Designing a helical minibinder against a DUF985 protein

A surface that mixes exposed aromatic rings with charged side chains poses a chemical problem: a binder must cover the nonpolar patches without leaving the polar groups beside them stripped of water and unpaired. The DUF985 domain-containing protein of Dimorphilus gyrociliatus presented such a site to a 64-residue minibinder. All structures were computed, and each outcome came from comparing predicted interfaces rather than from measurement.

Target sequence: MKAYNFNIDNELNFLEKAEVNMAGKGMDYWISHLNLKPHPEGGYYTESFRSKDFIPSKCTEGKFDGKRSYLTSIYFLLSDGNFSAFHRLKQDEIWSYHTGSTIFVHIINDDGSYEKHKVGLNIEDGETPQFVIKAGQWFSYHVEEENGFTLVGCVVVPGFEFADFELGKRQDLIAKYPQHKDIITKYTRN

Starting binder: DVEKFMKDAQQYMEYMMQAMEESGNNNPELMQQYMEGFKEQMEYQAEGYGGDEEVEKLIEEFFQ

This is the structural model for those sequences.
């Protein structure tokens, strides 16, 4: 006598749903549900929060020309085939991984040293789920996994304003950091 | 102060236009969406500068 009548169709349906949940949501899911807007470099973003309280200019030790909100927060989504060109901000920027592929961050410091960081959840592969890009660092980033994307939260402190952004110009960066000519050429848009 | 804000916004937008052209993300529908998002950013940042009628008019003229 058989002890149980096992329903294979129900078991396969359960496993299929479990595999979908483990694989996570696709890029279009996040674009739609977070109301992300296209970004000119490729990818998508939205500002999720901007503090309505301000730090007076005189309290910023001369770093900022004018007052700044306490902080700003964005969602940012980048897919393979796109990159953010080398730029720097006057603020620190905290990245928190949310989902998707590994995102790679390239940093050139004022002293000419270079750092390459992986943001994601595979700790054993040297990835970190939270990363700080410090004020004044030149940085760029991209996603390498074919058909992959990465969603991160980015908090900028004090809050971001257009005046705080500086685009890296290819010729200027190469003149200052000639030892990094290849990576600068690859991740600038001159 | 308002004049500097508008100058800084224009410089940022000029980079973004270059990025769209060089990346190939420049079809008219994407361009319109980028400009709508940029206008929202300007409006949010401009609230910190006292959002008077002149600032609102300058932002509207910027996008004509």
């Amino acid at each position: 006598m058989k002890a149980y009548n096992f329903n294979i169709d129900n078991e396969l349906n359960f496993l299929e749903k479990a595999e979908v949940n483990m694989a996570g949501k696709g890029m279009d899911y996040w674009i739609s549900h977070l109301n992300l807007k296209p970004h000119p470099e490729g990818g998508y973003y939205t500002e999720s929060f901007r503090s309505k309280d301000f730090i007076p200019s005189k309290c910023t030790e001369g770093k900022f020309d004018g007052k700044r909100s306490y902080l700003t927060s964005i969602y940012f989504l980048l897919s393979d085939g796109n990159f953010s060109a080398f730029h720097r901000l006057k603020q620190d920027e905290i990245w928190s991984y949310h989902t998707g592929s590994t995102i790679f961050v390239h940093i050139i410091n004022d002293d000419g040293s270079y750092e390459k960081h992986k943001v994601g959840l595979n700790i054993e592969d040297g990835e970190t789920p939270q990363f700080v890009i410090k004020a004044g660092q030149w940085f760029s980033y991209h996603v390498e996994e074919e058909n992959g994307f990465t969603l991160v939260g980015c908090v900028v402190v004090p809050g971001f304003e257009f005046a705080d952004f500086e685009l890296g110009k290819r010729q200027d960066l190469i003149a200052k950091y000639p030892q990094h000519k290849d990576i600068i050429t690859k991740y600038t848009r001159n | 102060d308002v004049e500097k804000f508008m100058k800084d916004a224009q410089q940022y937008m000029e980079y973004m236009m270059q990025a769209m052209e060089e990346s190939g993300n420049n079809n008219p529908e994407l361009m319109q969406q980028y400009m709508e998002g940029f206008k929202e950013q300007m409006e949010y940042q401009a609230e910190g500068y006292g959002g008077d009628e002149e600032v609102e008019k300058l932002i509207e003229e910027f996008f004509q």

The binder met the target with two helices. F5, A9 and Y12 of helix 1 and F38, M42 and Q45 of helix 2 surrounded target F162, while M16, M20 and Y34 lay against target P40. Each candidate was built from, and compared with, the best design so far, called the parent. Residues belong to the binder unless marked as the target's.

The first candidate carried A19V in helix 1, where alanine only grazed target P40, E41 and R189. Predicted binding was improved, and the candidate became the parent. Valine packed against all three and target L167, probably filling a small gap. Loop residue N25 also gained a hydrogen bond to the target P40 backbone, although Y34 lost some contacts.

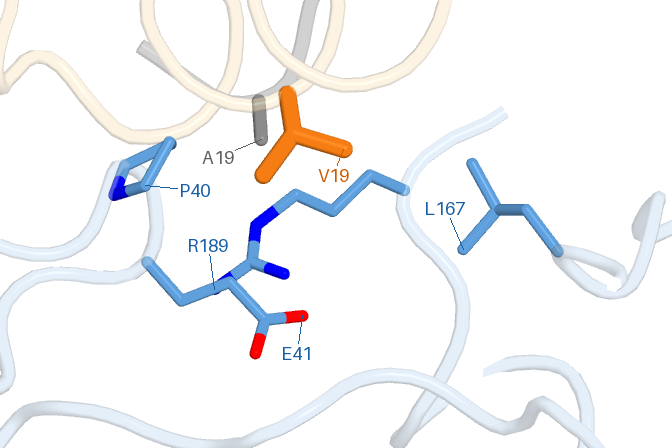
A19V is shown beside target P40, E41, L167 and R189, with the old side chain gray, the new one orange and target residues blue. In every panel, a dashed line is a polar contact in that particular model; some don't hold up in repeat predictions, and the text doesn't count them.

Q33N+Q41M changed two helix 2 glutamines. Q33 rested on target P38, while Q41 hydrogen-bonded to target Y45 and packed on target F162. The candidate ranked worse. Asparagine kept its contact and methionine touched both rings, but the hydrogen bond was gone, a plausible cause of the decline.

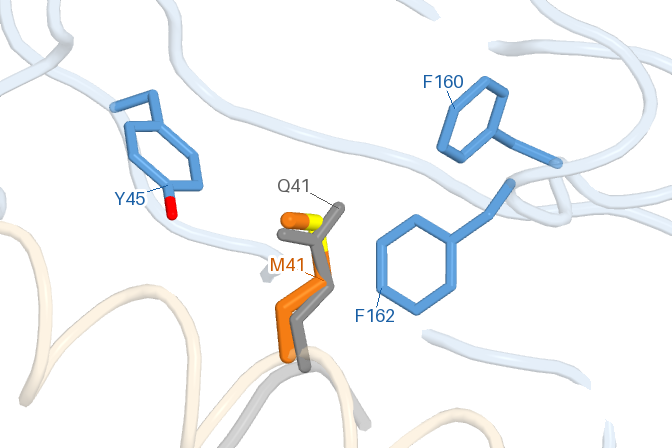
Q41M is shown with target Y45, F160 and F162.

Q41E placed an acid at that same position between target Y45 and F162. The mutation was predicted to be tolerated, and the parent was retained. Glutamate preserved both contacts, suggesting that either side chain could accept the tyrosine's hydrogen bond. A new salt bridge from binder E40 to target K37 brought no evident advantage.

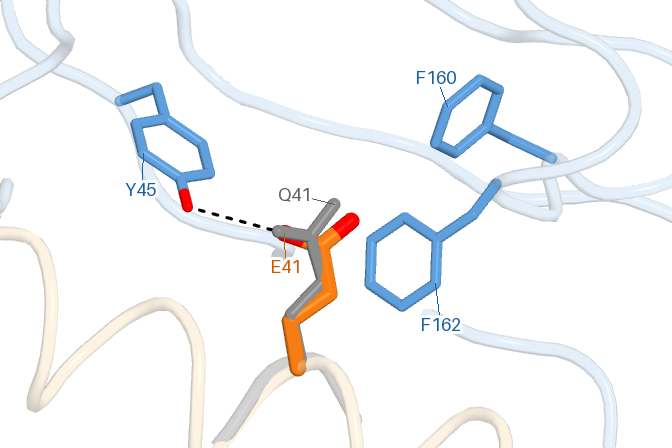
Q41E is shown with target Y45, F160 and F162.

S23N+N25L+G48A altered three hydrogen-bonding residues. S23 and N25 bonded to the target P40 backbone, and the G48 backbone to target K67. The modelled interface deteriorated. N23 kept its bond but left target R189, A48 traded its bond for packing on target F54, and L25 made only glancing contact. Leucine's inability to replace the asparagine bond may have contributed.

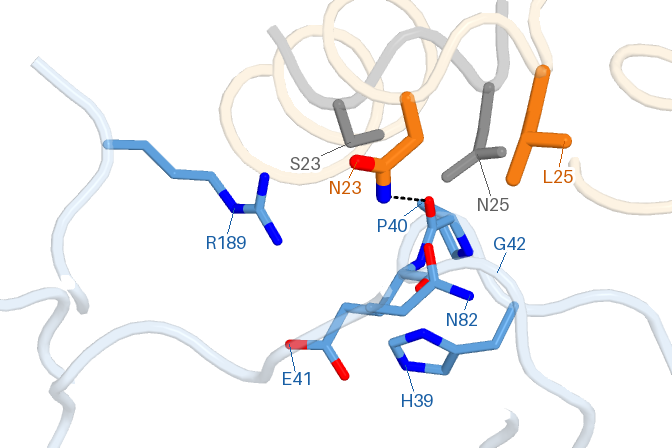
S23N and N25L are shown near target P40, E41, G42 and R189.

In Y15T+E22Q+G37N, the outgoing tyrosine lay on target F165 and L167, the glutamate on target R189, and the glycine just within reach of target Y45. This combination was predicted to be advantageous and became the parent. T15 retained only target L167, Q22 stayed on target R189, and N37 reached target K37. Replacing glycine may have steadied helix 2, but no single mutation could be credited.

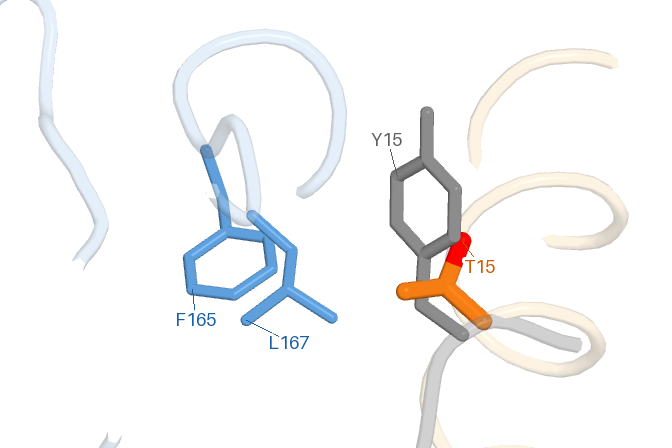
Y15T is shown with target F165 and L167.

A9S+S23D affected an alanine packed on target F162 and a serine now hydrogen-bonded to target R189. Predicted binding was sharply reduced. The model could not place this binder with confidence, so its contacts were uncertain. A hydroxyl beside the phenyl ring, or an acid near target E41, could have been unfavorable.

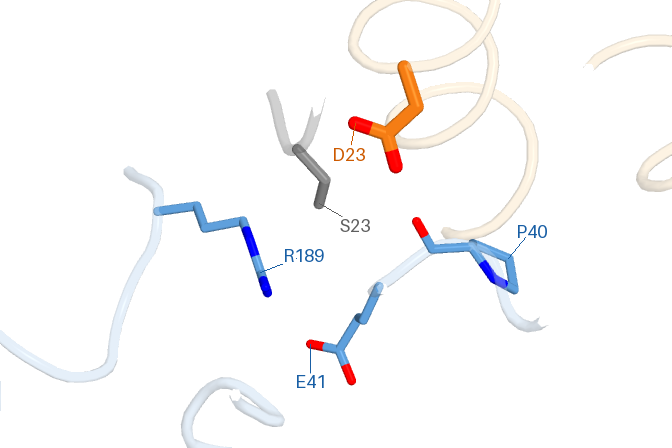
S23D, laid onto the parent's pose, is shown with target P40, E41 and R189.

Next came Y12H+N25D+Q45H. Y12 covered target F162 and F165, N25 bonded to the target P40 backbone, and Q45 bonded to the target F162 backbone while packing on target R50, E161 and F162. The candidate ranked far worse. H12 still touched both rings and H45 bonded to target R50, but both bonds to the target backbone disappeared. Aspartate's side chain normally cannot donate to a carbonyl, which probably explained why D25 lost contact.

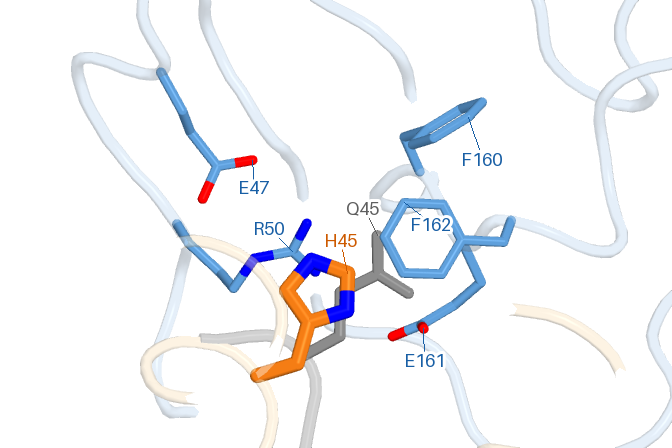
Q45H is shown with target R50, E161 and F162.

S23H+E40D replaced the serine bonded to target R189 and a helix 2 glutamate with no lasting target contact. The modelled interface deteriorated severely. D40 remained unengaged, while histidine formed hydrogen bonds with target E41, N82 and R189. N25, however, lost its bond to target P40, so the bulkier ring may have won its contacts at a neighbor's expense.

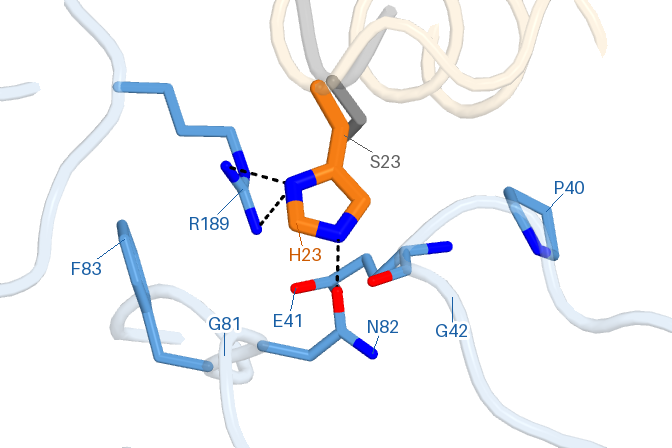
S23H is shown with target P40, E41, N82 and R189.

Q32K+Y49T changed two helix 2 residues, one off the interface and the other, Y49, hydrogen-bonded to target E161. Predicted binding was essentially unchanged, and the parent stayed. K32 found no partner and T49 merely brushed target K67, suggesting that the tyrosine's bond was dispensable.

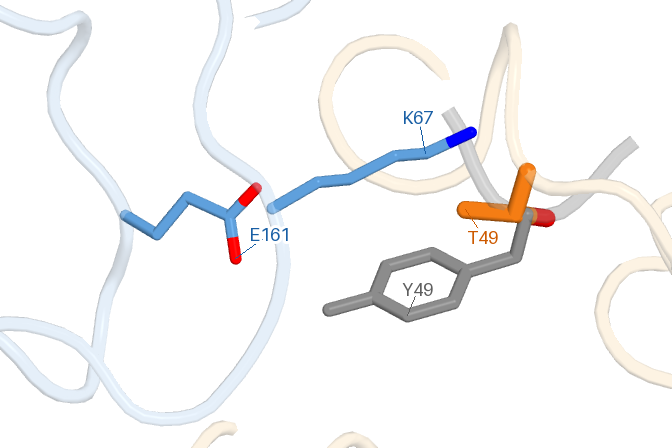
Y49T is shown with target K67 and E161.

Q41E was then tested in the current parent, where glutamine bonded to target Y45 and packed on target Y45 and F162. It ranked about level and was not adopted. Glutamate lost the tyrosine packing but kept the hydrogen bond, again apparently an adequate substitute.

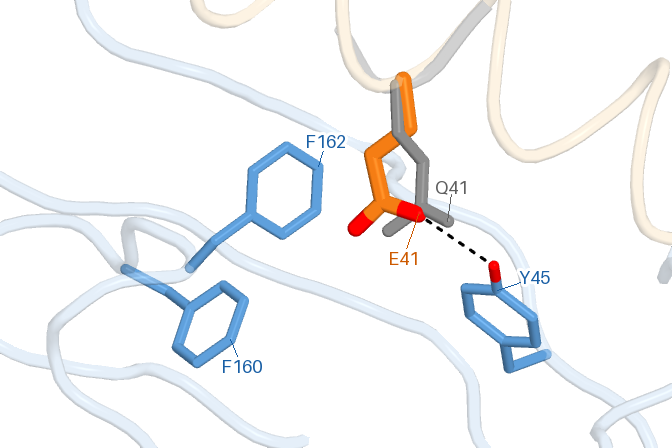
Q41E is shown in this parent with target Y45, F160 and F162.

D8E+E40L lengthened a helix 1 acid lying on target A163 and made the unengaged position 40 nonpolar. The pair was predicted to be tolerated but was not carried forward. E8 kept the same contact and L40 made no steady one, so the interface probably registered little difference.

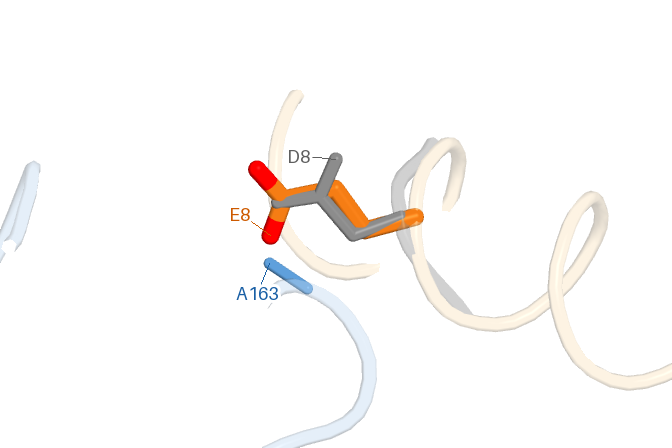
D8E is shown with target A163.

V19G+Q33E+G48A involved the valine on target P40 and E41, a glutamine skimming target P38, and the glycine bonded to target K67. Predicted binding fell steeply. E33 packed on target P38, and A48 added target F54 while keeping the bond. G19, however, lost the valine's packing, and Q22 and N25 lost their contacts. Glycine probably reopened the gap and loosened helix 1.

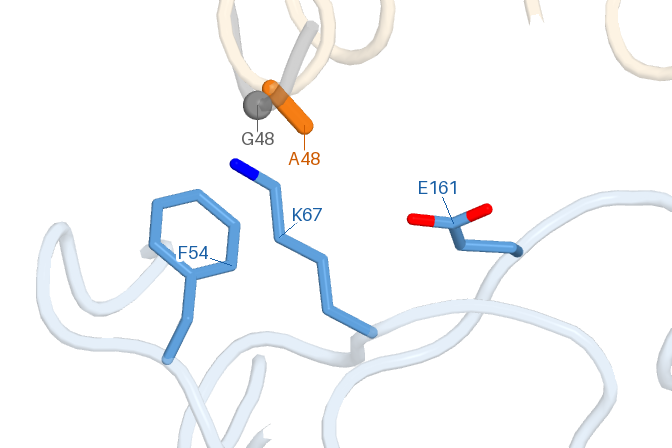
G48A is shown with target F54, K67 and E161.

A9K+Y34N+E40D replaced the alanine on target F162, the tyrosine on target P40 and the free glutamate. The combination was predicted to be highly damaging. N34 still touched the proline, but the binder shifted, and both F5 and position 9 left target F162. A long, charged lysine probably could not fit where a methyl group had sat.

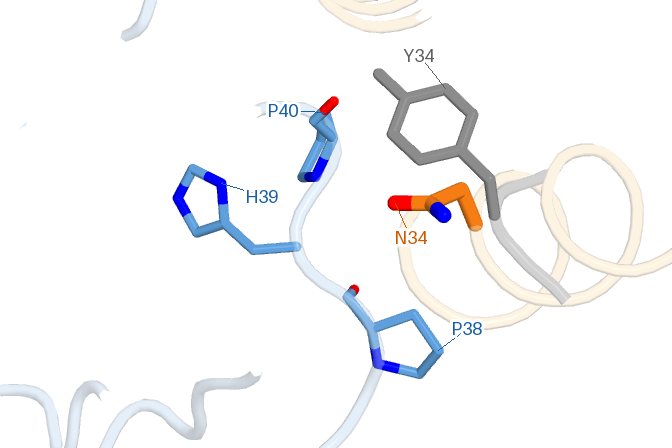
Y34N is shown with target P38, H39 and P40.

E40Q+M42L+Y44E changed the free glutamate, a methionine on target F162 and a tyrosine at the fringe of target E47 and R50. The modelled interface held steady, and the parent remained. Leucine kept the ring contact, apparently standing in for methionine. F5 lost its contact with that ring and E44 approached the like charge of target E47, without an evident net penalty.

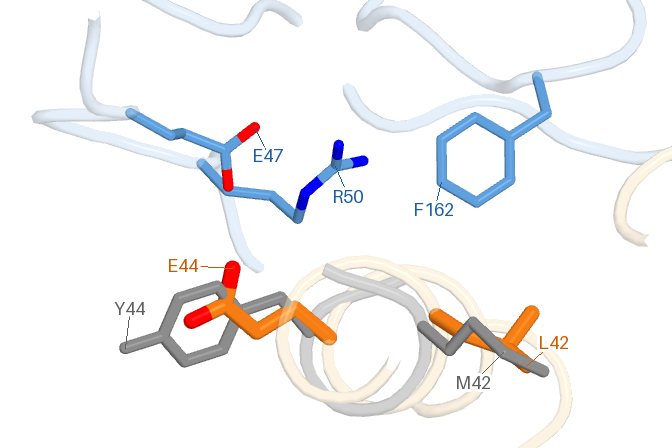
Y44E and M42L are shown with target E47, R50 and F162.

Q45V alone replaced the glutamine that packed on target R50, E161 and F162 and bonded to the target F162 backbone. Predicted binding was reduced. Valine reached only target R50, suggesting that this position needed both length and a suitably placed polar tip.

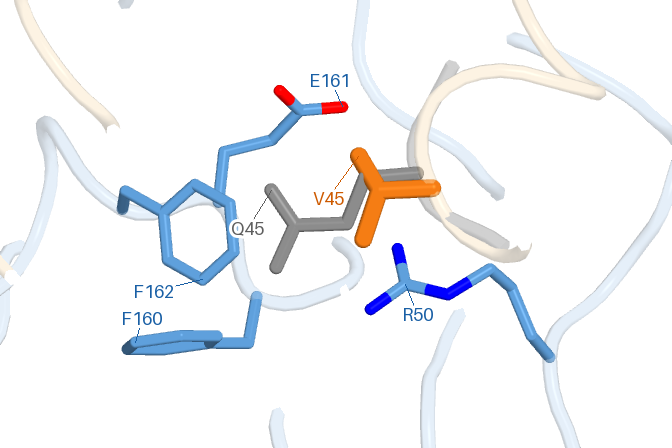
Q45V is shown with target R50, E161 and F162.

M20E+E40R put charges in place of a helix 1 methionine on target P40 and the free glutamate. The result ranked far below the parent. R40 had no steady partner, E20 scarcely met the proline, and V19 and N25 lost their hold on it too. A carboxylate was probably a poor cover for this nonpolar ring.

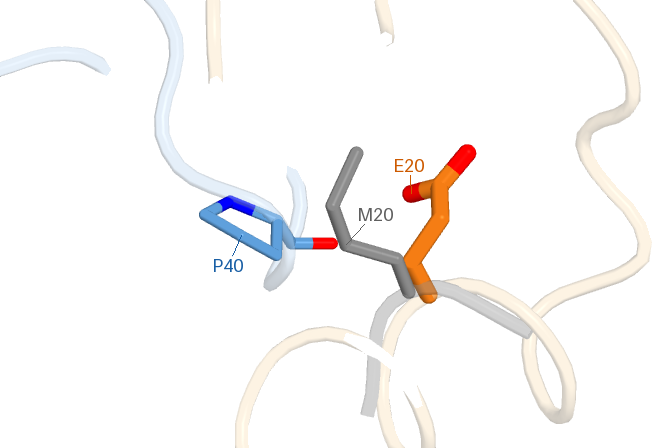
M20E is shown with target P40.

Y44K+G48A changed the tyrosine bordering target E47 and R50 and the glycine bonded to target K67. The modelled interface improved, making this the parent. Lysine stayed peripheral, while alanine exchanged the bond for packing on target F54. That packing and alanine's preference for helices may have helped, as might a positive charge near target E47. G48A had also appeared in two poorer candidates, where its companions may have masked a benefit.

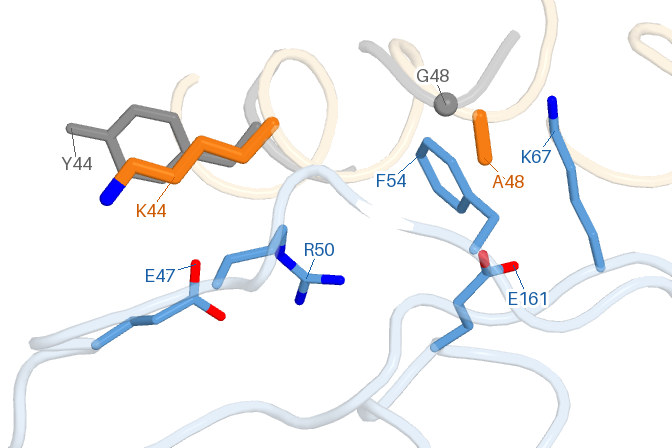
G48A and Y44K are shown with target E47, R50, F54 and K67.

Y12Q+V19F+Q41S altered the tyrosine on target F160, F162 and F165, the valine on target P40 and E41, and the glutamine bonded to target Y45. Predicted binding was greatly reduced. Q12 lost target F160, and S41 no longer reached target Y45. F19 added target L167 and R189, but Q22 and S23 lost their contacts with that arginine, perhaps crowded out by the ring.

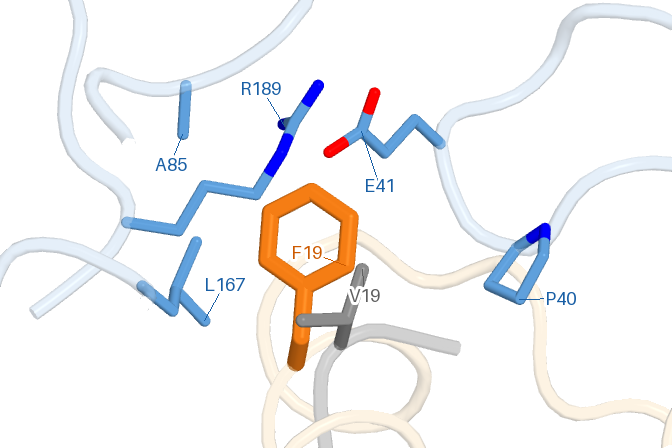
V19F is shown with target P40, E41, L167 and R189.

The best design therefore combined A19V, Y15T+E22Q+G37N and Y44K+G48A. It ranked far better than the starting binder, and its interface was predicted with confidence.

Final binder: DVEKFMKDAQQYMETMMQVMEQSGNNNPELMQQYMENFKEQMEKQAEAYGGDEEVEKLIEEFFQ

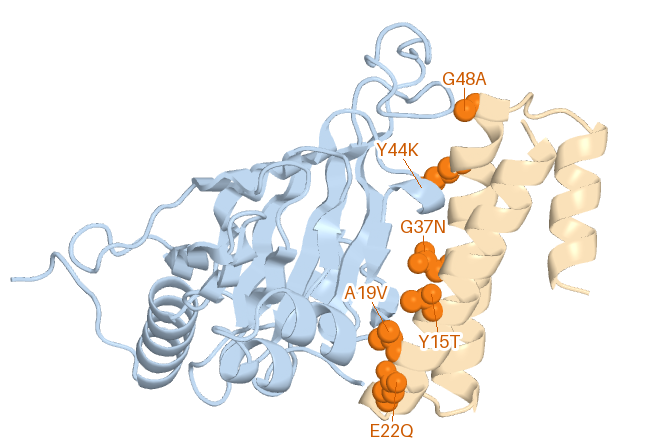
The final complex is shown with the target pale blue, the binder pale orange and the side chains that differ from the start as orange spheres.

Overall, the predictions favored a close, mostly nonpolar enclosure of target F162, with alanine at binder position 9, tyrosine at 12, phenylalanine at 5 and 38, and methionine or leucine at 42. Around target P40 they favored valine at 19, methionine at 20 and a small serine at 23. The preferred polar contacts were N25 to the target P40 backbone, Q45 to the target F162 backbone, and glutamine or glutamate at 41 to target Y45. Alanine at 48, paired with lysine at 44, extended the interface to target F54, while positions 8, 32 and 49 tolerated the changes tried.

The features to avoid, inferred mostly from combined mutations, were charge at 9 or 20, glycine or a large ring at 19, and added bulk or charge at 23. Short side chains at 41 or 45 also fared poorly, as did every candidate that lost the N25 hydrogen bond.